The target was a SmpA/OmlA family protein from Sphingomonadales bacteria. Its binding site centred on a beta strand, along which a 90-residue minibinder laid a strand of its own. All structures and binding effects described here came from computation, not measurement.

Target sequence: MIRKLAIFAMLPAVAGCASTIPPPAPALPTAAQSALNDVAGLDLVMGKTARQLVRLFGNPRADVSEPPARKLQFSSGACILDAYLYPSPNGGENRVTHIDTRRSDGAVVDRVSCVNALRTR

Starting binder sequence: SMRLKITIRFRDADGNPVSRTITTDDEEDVREWLREQHRRFAAAAGEPPDPSLVEVSSLDPAEIRRVLQRLMRKFPDQARGHSVEVERLN

A model of the two together, with the target as the first chain:
Amino acid sequence: MIRKLAIFAMLPAVAGCASTIPPPAPALPTAAQSALNDVAGLDLVMGKTARQLVRLFGNPRADVSEPPARKLQFSSGACILDAYLYPSPNGGENRVTHIDTRRSDGAVVDRVSCVNALRTR
Amino acid sequence: SMRLKITIRFRDADGNPVSRTITTDDEEDVREWLREQHRRFAAAAGEPPDPSLVEVSSLDPAEIRRVLQRLMRKFPDQARGHSVEVERLN
């Protein structure tokens, strides 16, 4: 039994400089991604205004505004939360429609655990 | 040396008013934000990026202001009527 390995070494992915310029705001999540953000325990942050988030977590580490969107970044030392705030259909203040969380080293972290870590001061 | 608030305002190529603000206490956030503004203006103008346009030697508000004013003047069709505010917040 002889198997010939025809291996195409496609090396190339690194040559693609990511020259996409991310806008600092906002990649709005799709409706399916928004449904994933409805996990129990995230009600503390989902739908909140910037003022409400500051009451919960204190001053953000970074605050980026490009109307109509805003991003607030909070850090607890162990955990980083990015909150993305957009206008509601009914008007009024921008509210959180999506969050992302990561550990300070960039690794994945449970979103509910990150929110709870930010609340403890 | 602490927390900075940086705002640029301009009209884009379509005449729409644009405002972009960052508030942060992290030096690398400021440097990356400056690089991002340059990449976005260059892309809108169809020009290759030139990273030297937005290098700062320090986070002095006057230097940041001068760098952003110079940047936006190099893209007059993409950044009409521009203004820059840089404020040190404690």
């Amino acid at each position: 039994m002889i198997r010939k390995l025809a291996i195409f070494a496609m090396l190339p992915a690194v040559a693609g400089c990511a020259s996409t310029i991310p806008p600092p705001a906002p990649a709005l999540p799709t409706a399916a991604q928004s449904a994933l953000n409805d996990v129990a325990g995230l009600d503390l942050v989902m739908g909140k205004t910037a003022r409400q988030l500051v009451r919960l977590f204190g001053n953000p580490r970074a605050d980026v505004s490009e109307p109509p969107a805003r991003k607030l970044q909070f850090s607890s030392g162990a955990c980083i939360l990015d909150a993305y705030l957009y206008p509601s259909p009914n008007g009024g203040e921008n509210r959180v429609t999506h969050i992302d969380t990561r550990r300070s080293d960039g690794a994945v972290v449970d979103r509910v655990s990150c929110v709870n870590a930010l609340r403890t001061r | 040396s602490m927390r900075l608030k940086i705002t640029i305002r301009f009209r884009d190529a379509d005449g729409n008013p644009v405002s972009r603000t960052i508030t942060t206490d992290d030096e690398e956030d400021v440097r990356e934000w400056l690089r991002e503004q340059h990449r976005r203006f260059a892309a809108a103008a169809g020009e290759p990026p030139d990273p030297s346009l937005v290098e700062v030697s320090s986070l002095d508000p006057a230097e940041i202001r001068r760098v952003l004013q110079r940047l936006m003047r190099k893209f007059p069709d993409q950044a009409r009527g521009h203004s820059v505010e840089v404020e040190r917040l404690n």

In the binder's second strand, Thr21 and Thr23 made backbone hydrogen bonds with target Ser65 and Asp63, respectively, while Ile22 rested against target Val64. Salt bridges flanked this pairing, joining binder Asp26 and Asp29 to target Arg61, and binder Arg20 and Arg40 to target Glu66. Every substitution below was made in the binder, and each mutant was compared with the baseline, the best design up to that point.

The first mutant changed aspartate 29 to glycine and arginine 39 to valine, both in the first helix. Asp29 had paired with target Arg61, whereas Arg39 had no lasting target contact. Together, the substitutions were predicted to favor binding, and they formed the new baseline. The binder shifted, and neither new residue held a steady contact. Perhaps aspartate's fit had cost more than its salt bridge repaid, though this mutant could not separate the two changes.

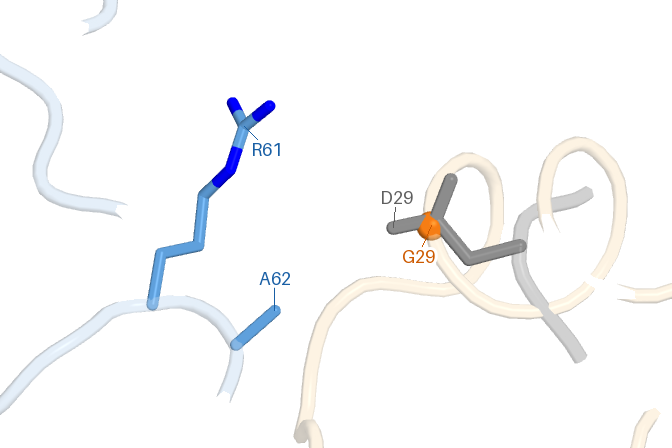
Aspartate 29 to glycine, with the old side chain gray, the new residue orange, and target Arg61 and Ala62 blue. The close-ups each come from a single predicted structure, whose polar contacts are dashed; the discussion ignores those that don't recur across predictions.

Next came isoleucine 22 to histidine in the second strand and alanine 43 to threonine in the first helix. Only Ile22 had a steady partner, target Val64. The pair greatly reduced predicted binding and was dropped. His22 still met target Val64, and Thr43 stayed uninvolved. A polar ring probably suited the valine less than a branched hydrocarbon did, although Thr43 could have contributed.

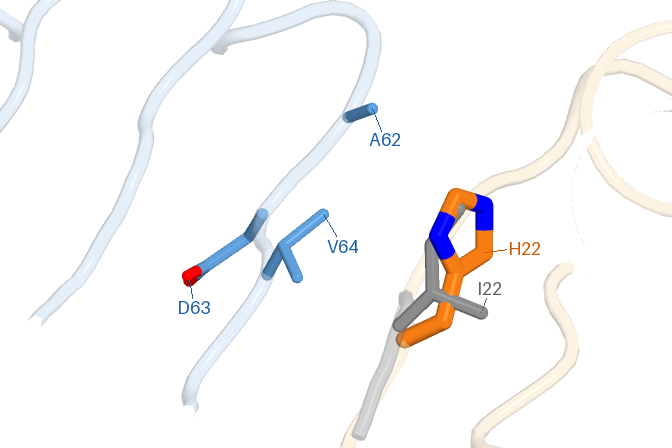
Isoleucine 22 to histidine, with target Ala62, Asp63 and Val64.

Aspartate 26 to tryptophan, in a loop, accompanied glutamate 36 to tryptophan in the first helix. Asp26 had bridged to target Arg61, while Glu36 had touched target Ala27 and lain near the like-charged target Glu66. Against the baseline, the prediction was a likely tie, so neither was kept. Trp26 lay against target Arg61, Trp36 found no partner, and the repositioned binder lost Arg20's salt bridge. Relief of repulsion may have offset the lost charge pairs.

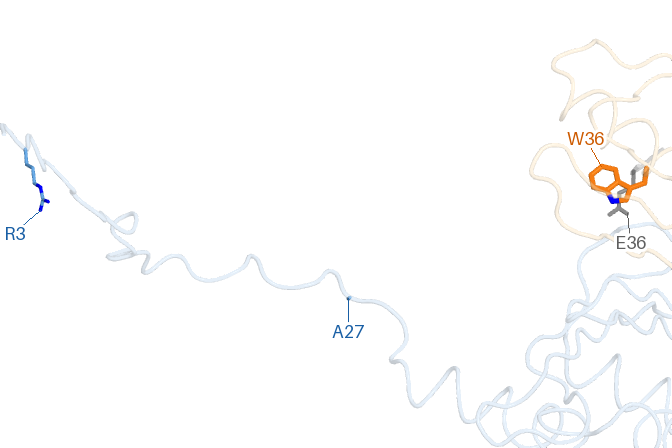
Glutamate 36 to tryptophan, with target Arg3 and Ala27.

Glutamate 47 to aspartate shortened a loop residue that had no stable target contact. Its computed influence on binding was neutral, and the baseline stood. Asp47 kept the charge and likewise remained outside the interface.

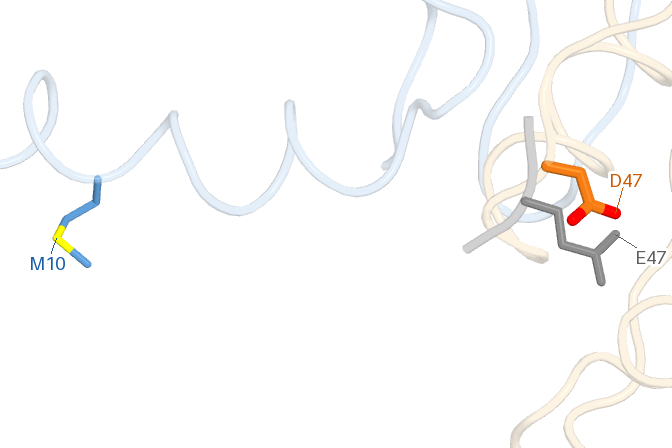
Glutamate 47 to aspartate, with target Met10.

Another mutant combined threonine 23 to isoleucine with arginine 40 to glutamine. Thr23 had bonded through its backbone to target Asp63, and Arg40 had reached from the first helix to target Glu66. Predicted binding was essentially unaltered, and neither was retained. Ile23 preserved the backbone bond, but Gln40 lost the salt bridge. As the binder moved, Trp33 met target Val64 and Glu36 paired with target Lys71, possibly compensating.

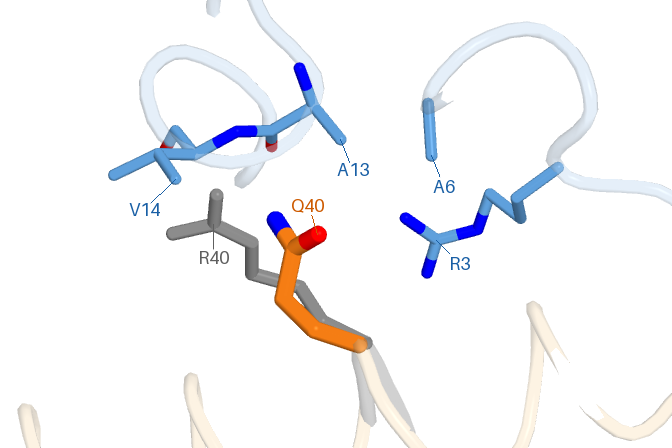
Arginine 40 to glutamine, with the old binder overlaid on the new pose and target Arg3, Ala6, Ala13 and Val14 shown.

Glutamate 36 to aspartate was paired with proline 49 to valine. Glu36 had sat against target Ala27 and near target Glu66, while Pro49 occupied a loop without a target partner. The mutant likely tied on modelled binding and was set aside. Neither new residue engaged the target in the shifted complex, so lost packing and reduced repulsion may have cancelled.

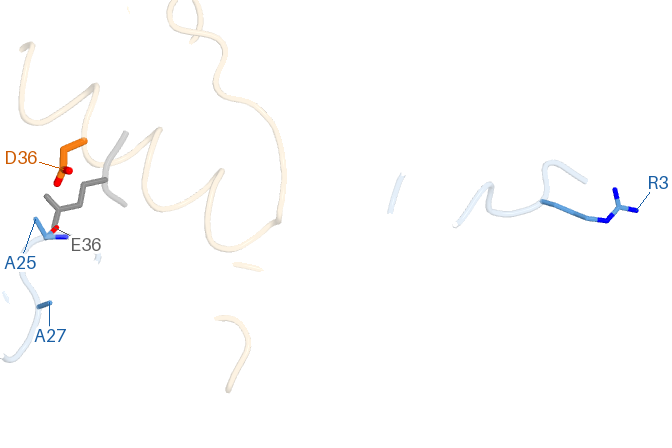
Glutamate 36 to aspartate, with target Arg3, Ala25 and Ala27.

Asparagine 16 to arginine, in the second strand, came with glutamate 27 to leucine in the first helix. Neither original residue had consistently touched the target. The pair was predicted to favor binding and was carried forward. The new residues made no steady contacts either, but the binder resettled: Glu32 hydrogen-bonded to target Gln73, Trp33 packed against target Val64, and Glu36 bridged to target Lys71. The benefit thus appeared indirect and could not be assigned to either substitution.

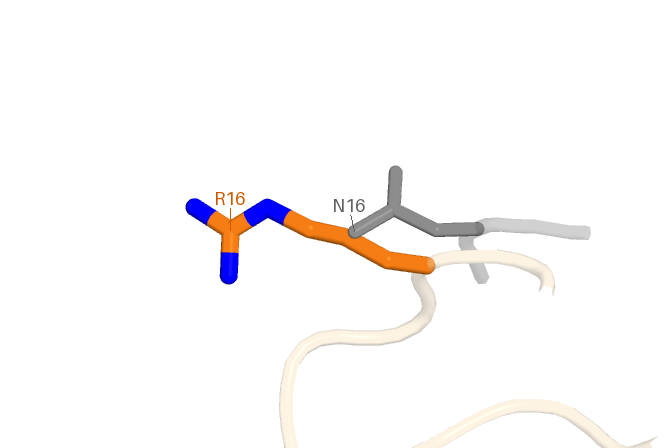
Asparagine 16 to arginine, with no target residue near enough to draw.

Proline 51 to tyrosine and serine 57 to proline replaced two loop residues lacking target partners. They left predicted binding about the same and were not kept. Both positions stayed uninvolved, and a shift broke binder Glu32's bond to target Gln73 at no evident cost.

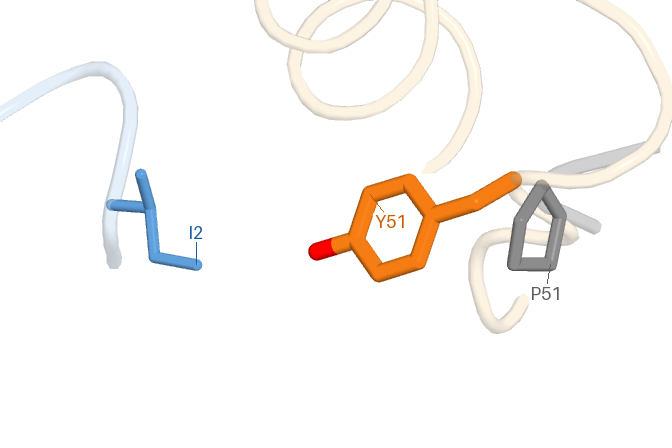
Proline 51 to tyrosine, with the old binder overlaid on the new pose and target Ile2 shown.

Glycine 29 to alanine added a methyl group where the first helix had only grazed target Arg61. It likely won on predicted binding and entered the baseline. Ala29 now nestled against that arginine, although an accompanying shift broke the bond between binder Glu32 and target Gln73. The methyl plausibly filled a small gap, and alanine also generally stabilizes helices better than glycine.

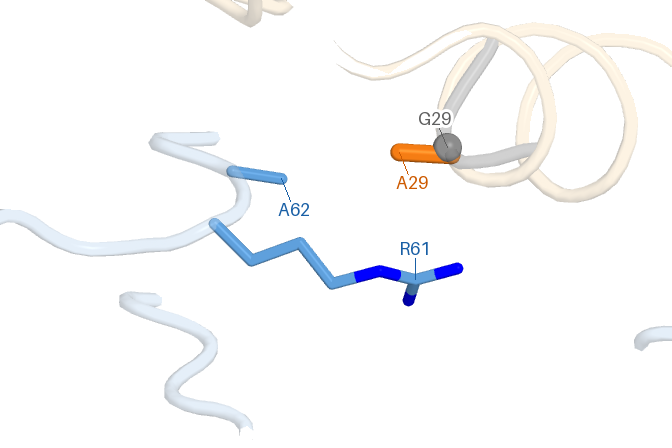
Glycine 29 to alanine, with the old binder overlaid on the new pose and target Arg61 and Ala62 shown.

Valine 39 to arginine restored the starting residue at a position without steady target contact. Its predicted influence was neutral, so valine stayed. Arg39 again found no partner, suggesting that the first mutant's gain had come from position 29, though the background now differed.

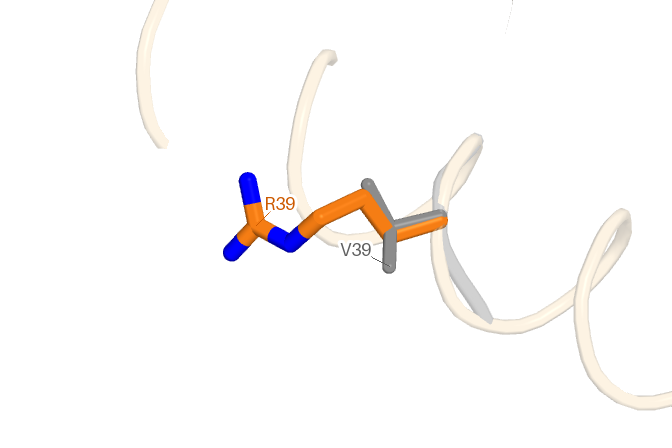
Valine 39 to arginine, with the old binder overlaid on the new pose and no target residue near enough to draw.

Glutamate 36 to aspartate was then tried alone, where Glu36 only brushed target Lys71. It did not appreciably alter computed binding and was dropped. Asp36 lay near the like-charged target Glu66, apparently with little penalty.

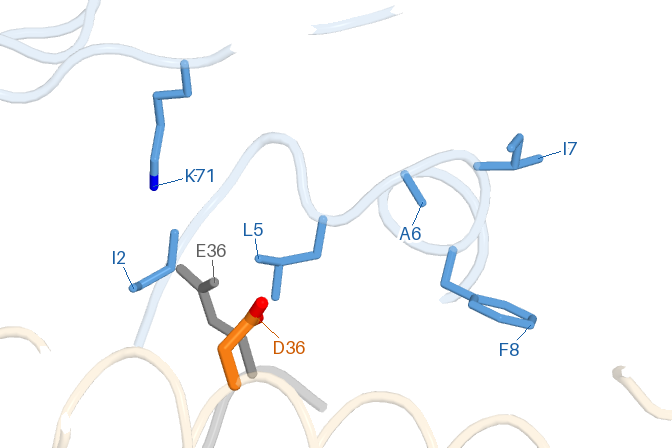
Glutamate 36 to aspartate, with target Lys71 and nearby residues including Leu5 and Phe8.

Threonine 23 to asparagine revisited the backbone partner of target Asp63. The prediction was a likely tie, and threonine remained. Asn23 made the same hydrogen bond, which did not involve the side chain.

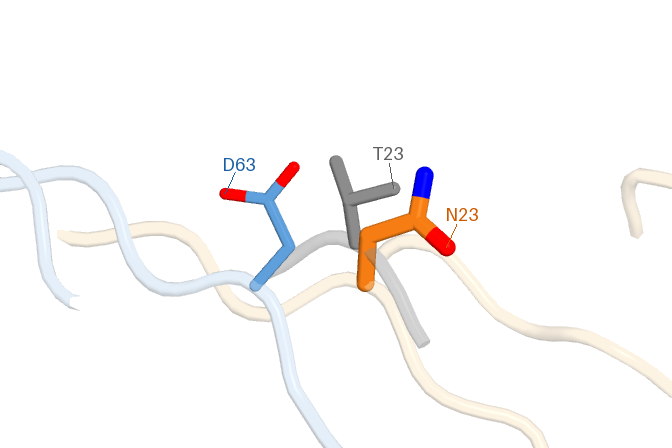
Threonine 23 to asparagine, with target Asp63.

Serine 19 to arginine and arginine 20 to histidine changed neighbours in the second strand. Ser19 had skimmed target Ser65, Glu66 and Pro67, while Arg20 had bridged to that glutamate. Their modelled influence was neutral, and the baseline stood. Arg19 touched just as lightly, and His20 kept the packing without the salt bridge. The relocated positive charge may have compensated.

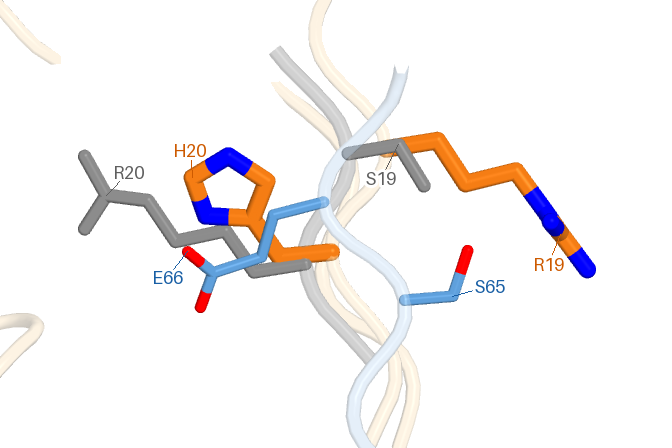
Serine 19 to arginine and arginine 20 to histidine, with target Ser65 and Glu66.

Alanine 29 to glutamine lengthened the side chain resting on target Arg61. It reduced predicted binding, so alanine stayed. Gln29 touched target Arg61 and Ala62 and hydrogen-bonded to target Gln73, but the binder moved. Ile22 lost its packing with target Ala62, while target Arg61 lost its packing with binder Asp26 and its salt bridge to binder Glu32. The extra bulk probably displaced more useful contacts than it added.

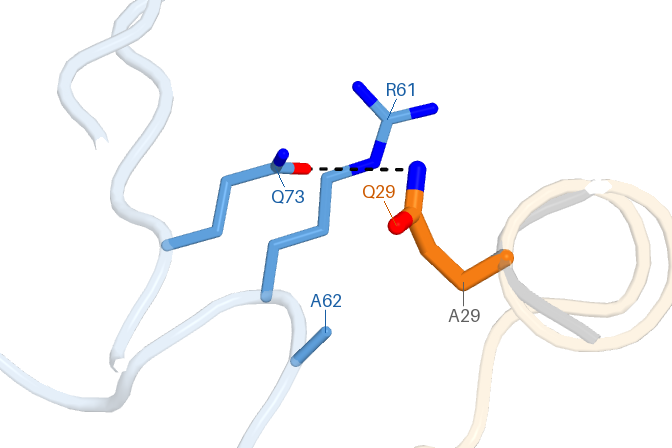
Alanine 29 to glutamine, with the old binder overlaid on the new pose and target Arg61, Ala62 and Gln73 shown.

Threonine 24 to isoleucine replaced a second-strand residue that had hydrogen-bonded to the backbone of target Arg61 and leaned on target Ala62. It lost heavily on predicted binding and was discarded. Ile24 kept the packing but not the bond, and binder Trp33 parted from target Val64. Threonine's hydroxyl had probably anchored this end of the strand.

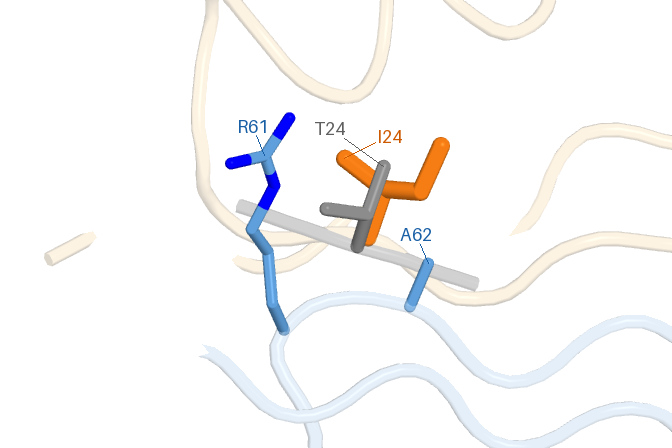
Threonine 24 to isoleucine, with target Arg61 and Ala62.

Valine 39 to leucine and glutamate 55 to glutamine altered helix and loop positions without lasting target contacts. Their computed influence was neutral, and neither was kept. Both new residues likewise stayed outside the interface.

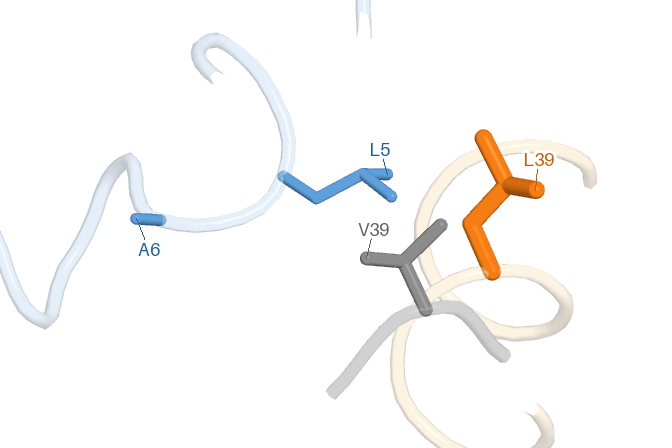
Valine 39 to leucine, with target Leu5 and Ala6.

Threonine 23 to arginine put a positive charge on the backbone partner of target Asp63. Predicted binding was essentially unaltered, and the baseline stood. Arg23 kept the backbone bond but formed no salt bridge, again suggesting that this side chain mattered little.

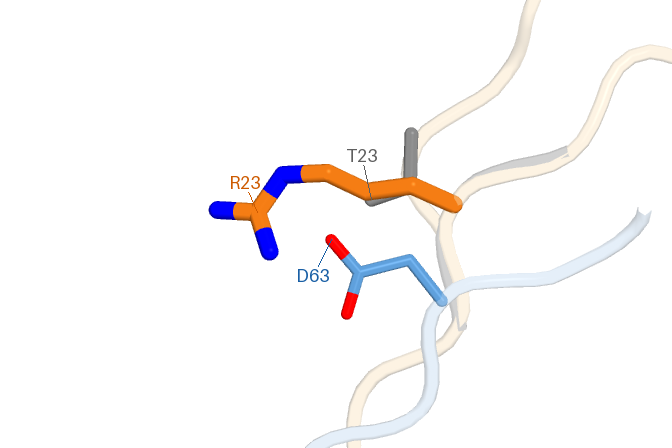
Threonine 23 to arginine, with the old binder overlaid on the new pose and target Asp63 shown.

The best design differed from the start by Arg16, Leu27, Ala29 and Val39. It ranked far above the start in predicted binding, with a confidently modelled interface.

Final binder sequence: SMRLKITIRFRDADGRPVSRTITTDDLEAVREWLREQHVRFAAAAGEPPDPSLVEVSSLDPAEIRRVLQRLMRKFPDQARGHSVEVERLN

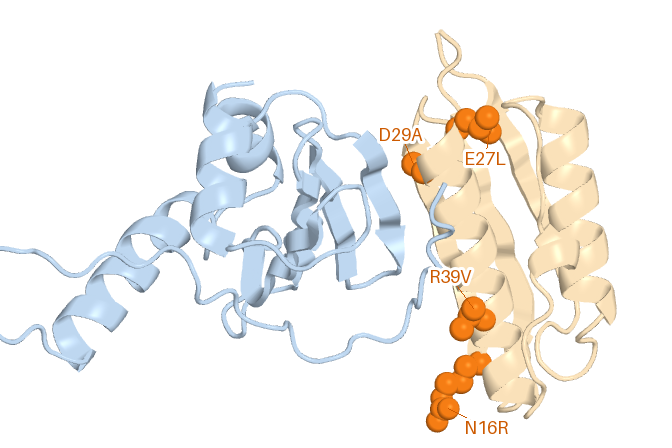
The final complex, with the target pale blue, the binder pale orange, and side chains that differed from the start as orange spheres.

The predictions favored a binder strand paired through positions 21 and 23 with target Ser65 and Asp63, carrying a hydrophobic residue at 22 for target Ala62 and Val64 and a threonine at 24 for the backbone of target Arg61. In the helix, they preferred a small residue at 29, with alanine the best tried, while Trp33 covered target Val64. Complementary charges framed this core: binder Asp26 and Glu32 met target Arg61, Glu32 also reached target Arg102, and binder Arg20 and Arg40 met target Glu66, although several of these bridges appeared replaceable. Binder positions 23, 36 and 39 tolerated varied side chains. The predictions argued against bulk at 29, removing the hydroxyl at 24 and, less certainly, a polar ring at 22.